Side-chain swaps in a nanobody designed against a phage sigma factor

The target is an RNA polymerase sigma factor from an uncultured Caudovirales phage.

Target sequence: MAKAKESKYYINNRDFTNEIIRCKHGLLNEVTGYQHTAGELSPIAINYFIILANRAILKLRFSNPLDKEDCIQSALLDLLRYWRNFNEEKSNNAFAYFTQIAKNGYAKEYKKIYKHIGKGEKVEFVSLSHSGESEIYTI

Starting nanobody, numbered sequentially and not by an antibody scheme: QVQLQESGGGLVQAGGSLRLSCAASGSLFVLYKMGWYRQAPGKQRELVAVIGLSLIKYADSVKGRFTISRDNAKNTVYLQMDSLRPEDTAVYYCNAQRGSDKGENYWGQGTQVTVSS

All structures and binding changes described here are the predictions of a computational model, not experimental observations.

1. The first variant, L28T+G52Y, alters CDR1 and CDR2 and ranks far lower than the starting design. Originally, binder Leu28 only grazes target Leu80, and binder Gly52 lies at the fringe of target Glu69. After the swaps, the nanobody cannot be placed reliably. A tyrosine ring may not fit where glycine had no side chain, and threonine offers less nonpolar surface than leucine, but the effects cannot be separated. The starting design remains the current lead.

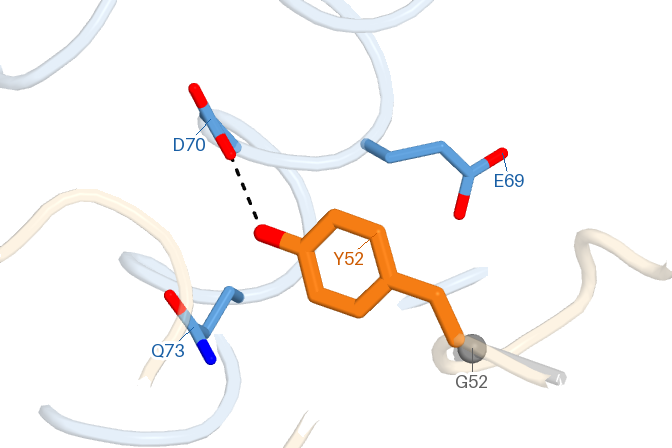
The G52Y swap, with the old residue in gray, the new side chain in orange, and target Glu69, Asp70 and Gln73 in blue. Dashes in these pictures mark polar contacts in a single prediction; the text counts only contacts that most of the models share.

2. With L53M+G99Y, in CDR2 and CDR3, predicted affinity is about the same. Binder Leu53 rests against target Ile72, Gln73 and Leu76, and makes backbone hydrogen bonds with target Asn54 and Glu69. Methionine keeps only the Ile72 and Glu69 contacts. Meanwhile, binder Tyr99 and Ser100 gain packing and backbone hydrogen bonds around target Leu66, Asp70 and Gln73, although binder Asp101 comes close to the like charge of Asp70. Gains and losses plausibly cancel, and neither swap is kept.

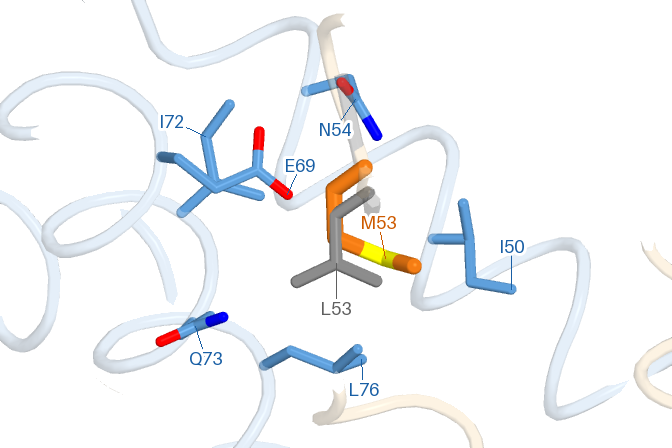
The L53M swap among target Ile50, Asn54, Glu69, Ile72, Gln73 and Leu76.

3. Combining CDR1 and CDR3 swaps in K33R+G99L makes the modelled interaction weaker. Binder Arg33, like the lysine it replaces, hardly reaches target Leu66. Binder Leu99 presses against target Asp70, which glycine only skimmed. Covering a carboxylate with a nonpolar side chain may cost it favorable contact with water, though this pair does not isolate the cause. The current lead is unchanged.

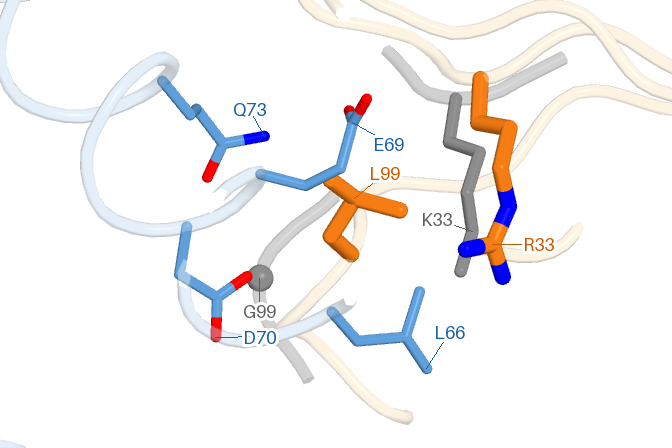
The K33R and G99L swaps beside target Leu66, Glu69, Asp70 and Gln73.

4. V30A+S54A trims a side chain in each of CDR1 and CDR2, and predicted affinity is much lower. In the current lead, binder Val30 sits on a hydrophobic patch formed by target Ile46, Ile50 and Leu76, while binder Ser54 forms backbone and side-chain hydrogen bonds with target Glu69. The variant yields no dependable complex. Alanine would cover less of the patch and lacks serine's hydroxyl, so either loss could be responsible.

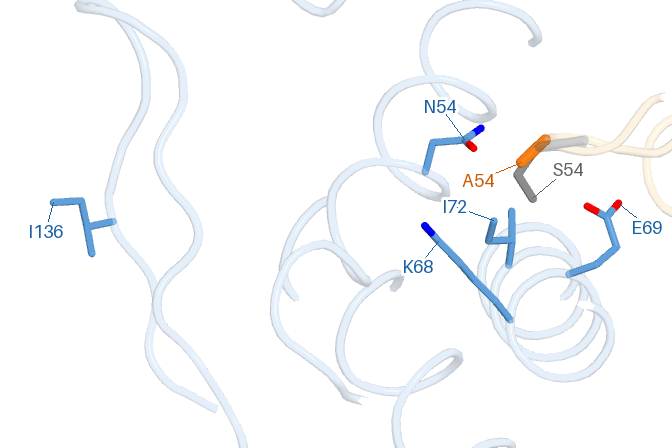
The S54A swap near target Asn54, Lys68, Glu69 and Ile72.

5. The single CDR2 swap L53I ranks about level with the current lead. Binder Ile53 preserves the packing against target Ile72, Gln73 and Leu76 and the backbone hydrogen bond to target Glu69. It adds packing against Glu69 but gives up the backbone bond to target Asn54. This surface appears to accept either branching pattern in an aliphatic residue of this size. Leucine is retained.

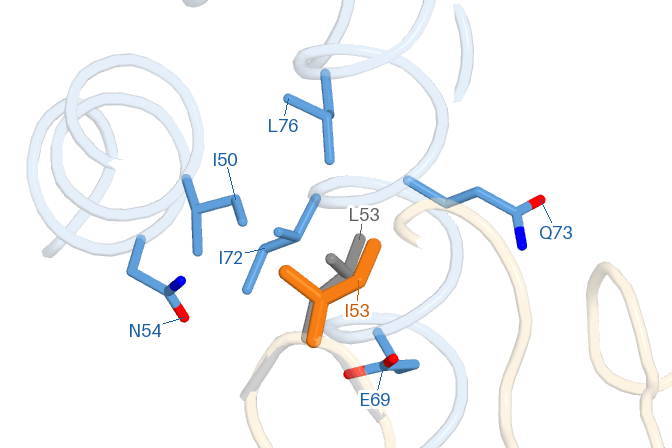
The L53I swap with target Asn54, Glu69, Ile72, Gln73 and Leu76.

6. Placing proline at the same site, L53P, makes the modelled interaction far weaker. No trustworthy binding arrangement emerges, so the explanation rests on what binder Leu53 was doing. Proline has no backbone amide hydrogen and restricts the shape of a loop, which could disrupt the hydrogen bonds to target Asn54 and Glu69. Its compact ring probably also falls short of target Ile72 and Leu76.

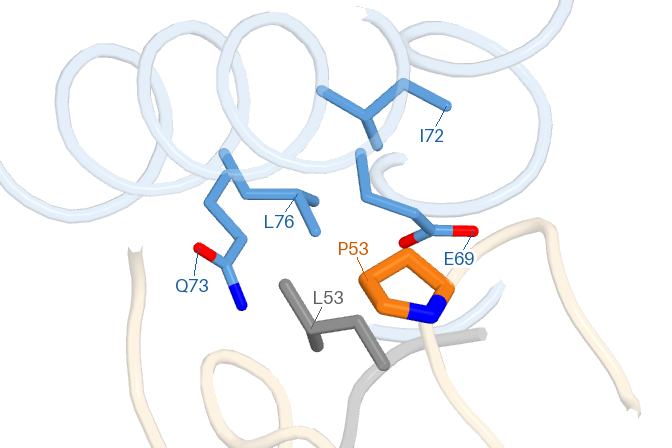
The L53P swap facing target Glu69, Ile72, Gln73 and Leu76.

7. For L31F, in CDR1, predicted affinity is far lower. Binder Leu31 nestles among target Leu76, Leu77 and Leu80 and makes a backbone hydrogen bond with target Gln73. With phenylalanine, the nanobody's position becomes uncertain. Both residues are hydrophobic, so shape is the likelier problem: a broad, rigid ring may not fit among these helical leucines without displacing the loop.

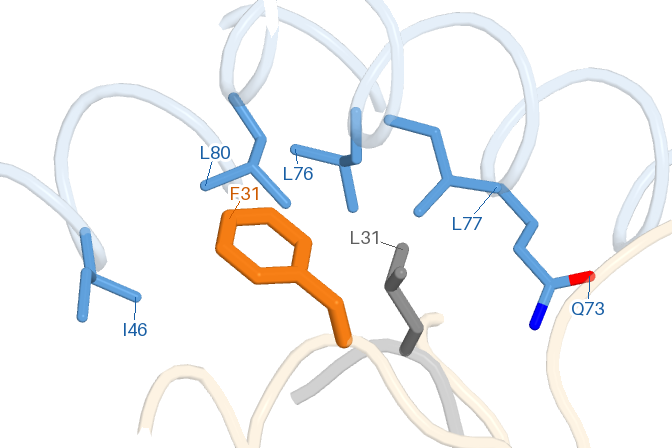
The L31F swap amid target Ile46, Gln73, Leu76, Leu77 and Leu80.

8. The CDR2 variant S54L ranks much lower than the current lead. Leucine removes the hydroxyl through which binder Ser54 bonds to target Glu69 and puts nonpolar bulk beside that charge, and no convincing complex results. This time the swap stands alone. Together with the alanine in variant 4, it suggests that the position needs a small hydrogen-bond donor.

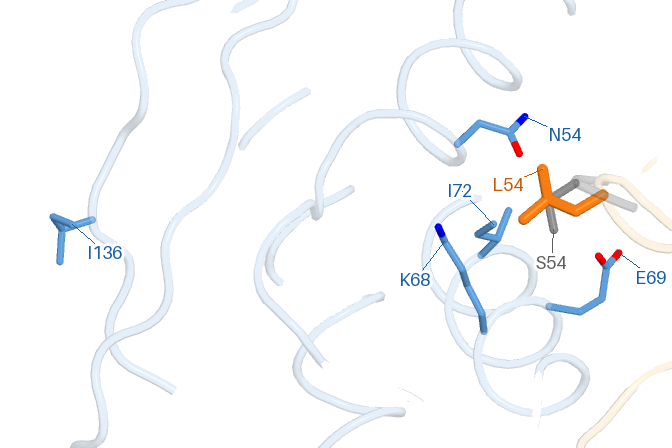
The S54L swap next to target Asn54, Lys68, Glu69 and Ile72.

9. One residue along, L55V leaves the modelled interaction essentially unchanged. Binder Leu55 lies against target Glu69, and valine keeps that contact while also meeting target Leu66. Elsewhere, binder Lys33 gains packing against Glu69 and a salt bridge to target Asp70, whereas binder Leu53 loses its backbone hydrogen bond to target Asn54. The added contacts bring no net predicted benefit, and the swap is not carried forward.

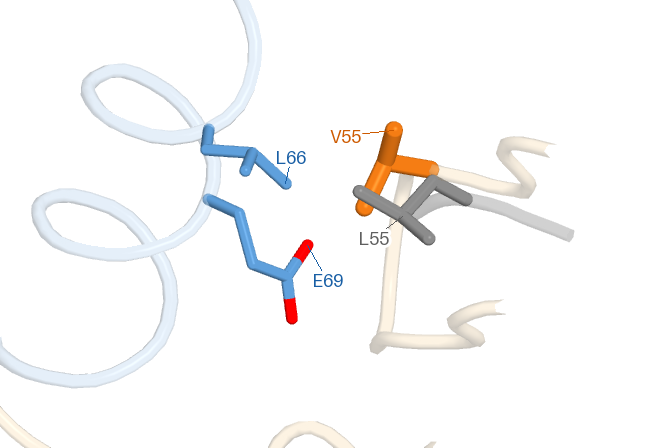
The L55V swap alongside target Leu66 and Glu69.

10. L53Y+G99W puts aromatic rings into CDR2 and CDR3, and predicted affinity is lower. Binder Tyr53 keeps leucine's packing partners, adds packing against target Glu69 and a hydrogen bond to target Gln73, and loses the backbone bond to target Asn54. Binder Trp99 leans on target Gln73 and Leu77, where glycine made little contact. These seemingly favorable contacts do not explain the decline, and the starting design is still the current lead.

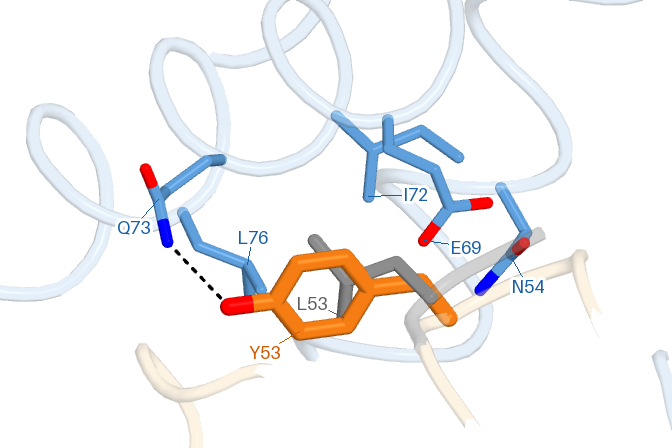
The L53Y swap, with the old binder superimposed on the new pose, near target Asn54, Glu69, Ile72, Gln73 and Leu76.

11. With L28F+R98L, in CDR1 and CDR3, the modelled interaction gets stronger. Binder Phe28 settles against target Leu80, which leucine only brushed. Binder Leu98 packs against target Gln73, whereas arginine scarcely reached Gln73 or target Leu77. Gln73 also gains packing from binder Leu31 and a backbone hydrogen bond with binder Gln97. Closer nonpolar contact along this helix probably helps, although neither swap can be credited alone. Both are kept, and this variant becomes the current lead.

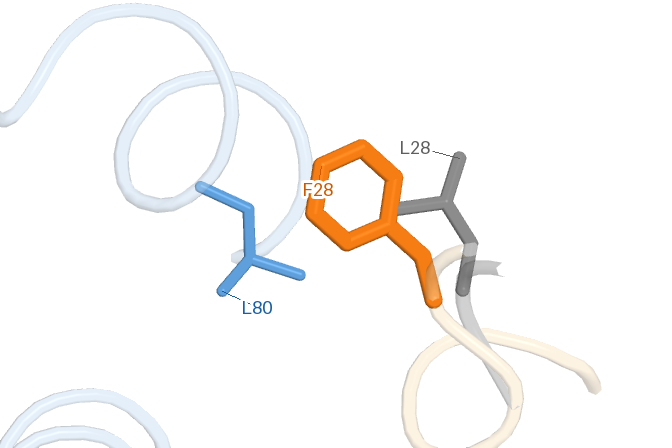
The L28F swap beside target Leu80.

12. Built on that design, the CDR1 pair L31K+Y32W ranks lower. Binder Lys31 retains the backbone hydrogen bond to target Gln73 and the contact with target Leu77, but trades packing against Gln73 and Leu76 for target Leu80. Binder Trp32 stays as peripheral as tyrosine was. New contacts elsewhere, including a salt bridge from binder Lys33 to target Asp70, do not compensate. A charge among the target's leucines is a plausible penalty, though the tryptophan may contribute.

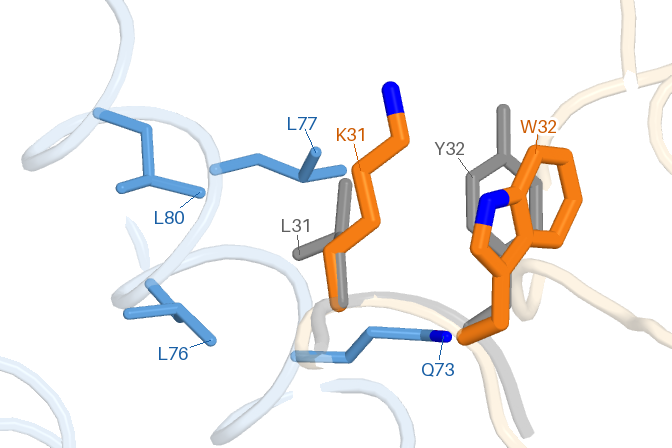
The L31K and Y32W swaps with target Gln73, Leu76, Leu77 and Leu80.

13. Lengthening a CDR1 side chain with V30L gives lower predicted affinity. Binder Leu30 touches target Ile46 and Ile50 just as valine does, but its neighbors change partners. Binder Phe28 leaves target Leu80 for Leu41 and Ile46, and binder Leu31 picks up Ile46 while losing its packing against target Gln73 and Leu77. The extra carbon seems to shift the loop away from a better fit, so valine stays.

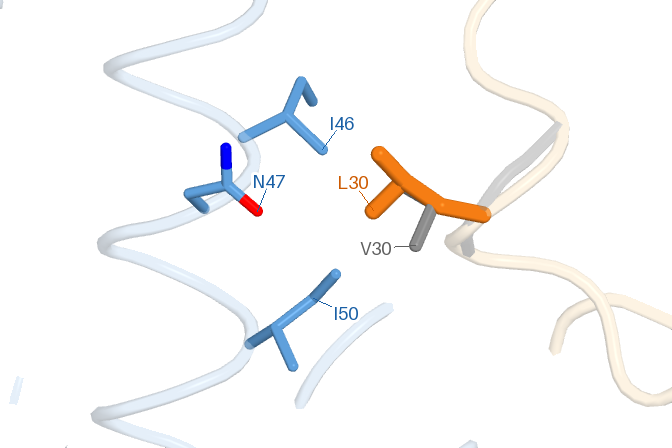
The V30L swap, with the old binder overlaid on the new pose, by target Ile46, Asn47 and Ile50.

14. When CDR1 carries F28R+Y32S, the modelled interaction gets much weaker. In the current lead, binder Phe28 covers target Leu80, and binder Tyr32 has only glancing contact with target Gln73. The variant has no well-defined placement on the target. Charged arginine is a poor match for leucine, and the tyrosine ring might support the loop's shape, so either swap could be at fault.

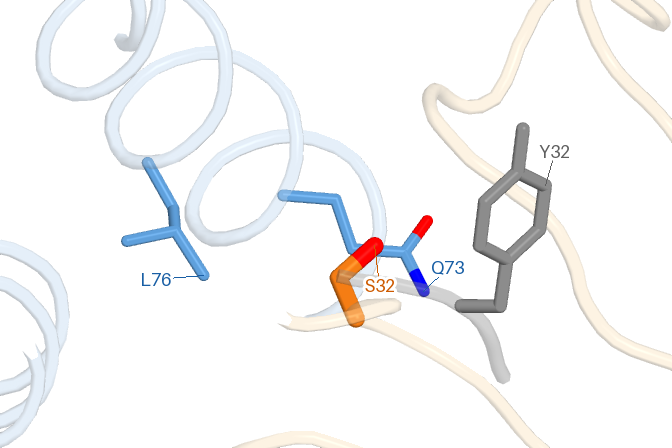
The Y32S swap near target Gln73 and Leu76.

15. K33R, now made alone in CDR1, gives higher predicted affinity. Binder Lys33 merely skirts target Leu66, Glu69 and Gln73. Arginine packs against Leu66, forms salt bridges with target Glu69 and Asp70, and hydrogen-bonds to Gln73. Its long side chain and broad guanidinium group appear well suited to spanning this acidic patch. The same swap made none of these bonds in variant 3, which carried G99L and lacked L28F+R98L, so its benefit probably depends on the surrounding residues. This variant becomes the current lead.

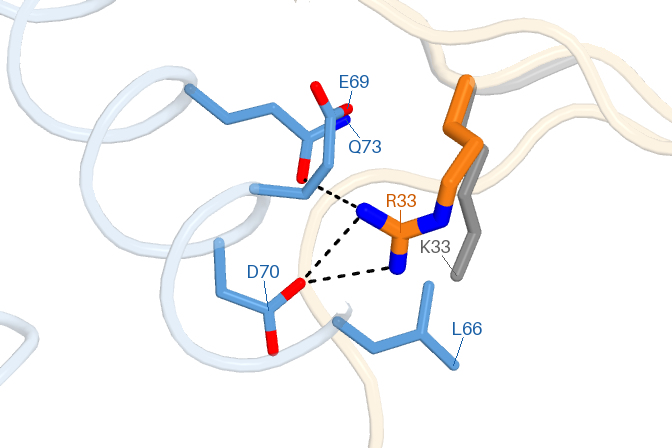
The K33R swap with target Leu66, Glu69, Asp70 and Gln73.

16. The variant F28D+L98G, in CDR1 and CDR3, ranks lower than the current lead. Binder Phe28 and Leu98 rest on target Leu80 and Gln73 respectively, and neither replacement holds a consistent contact. Binder Leu31 also loses its packing against Gln73, binder Gln97 its backbone bond to that residue, and binder Arg33 its salt bridge to target Asp70. Fresh packing elsewhere, such as binder Val30 against target Leu76, does not make up the difference. One or both hydrophobic residues may therefore help hold their neighbors in place.

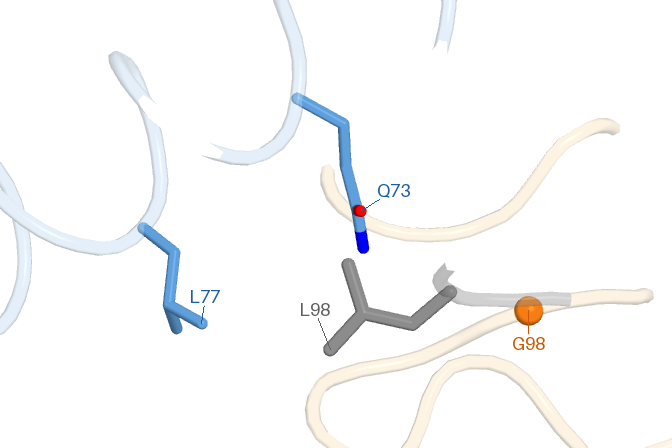
The L98G swap beside target Gln73 and Leu77.

The best design overall is variant 15, which carries L28F+K33R+R98L and ranks higher than the starting nanobody. Its interface is predicted with moderate confidence.

Final sequence: QVQLQESGGGLVQAGGSLRLSCAASGSFFVLYRMGWYRQAPGKQRELVAVIGLSLIKYADSVKGRFTISRDNAKNTVYLQMDSLRPEDTAVYYCNAQLGSDKGENYWGQGTQVTVSS

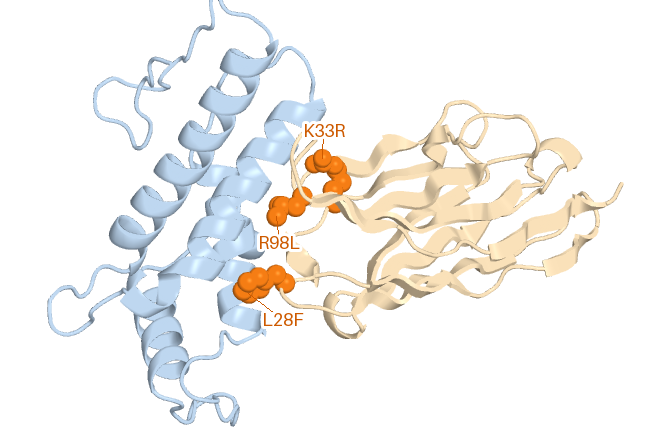
The whole final complex, with the target in pale blue, the binder in pale orange, and the side chains changed by L28F+K33R+R98L as orange spheres.

Against this target, the predictions favor a binder that matches neighboring hydrophobic and acidic areas on a helical surface. The hydrophobic area is served largely by CDR1: binder Phe28 on target Leu80, a compact Val30 on target Ile46 and Ile50, and an aliphatic Leu31 on target Leu76 and Leu77. Binder position 53 takes leucine or isoleucine about equally well against target Ile72 and Leu76. Binder Leu98 packs against target Gln73, a hub for backbone hydrogen bonds from CDR1 and CDR3, though its benefit is seen only together with Phe28.

At the acidic area, the predictions favor a small hydroxyl side chain at binder position 54, bonded to target Glu69, and arginine at binder position 33, where it can reach both target Glu69 and Asp70. Binder Ser100 also hydrogen-bonds to Asp70, and binder position 55 tolerates leucine or valine.

The clearest things to avoid in the binder are leucine at 30 or 54, phenylalanine at 31 and proline at 53, each of which lowers predicted affinity on its own. Paired swaps argue less firmly against polar or charged residues at 28, lysine at 31, and added bulk at Gly52 or Gly99. Throughout, the predictions favor side chains of fitting size and chemistry over those that simply add contacts.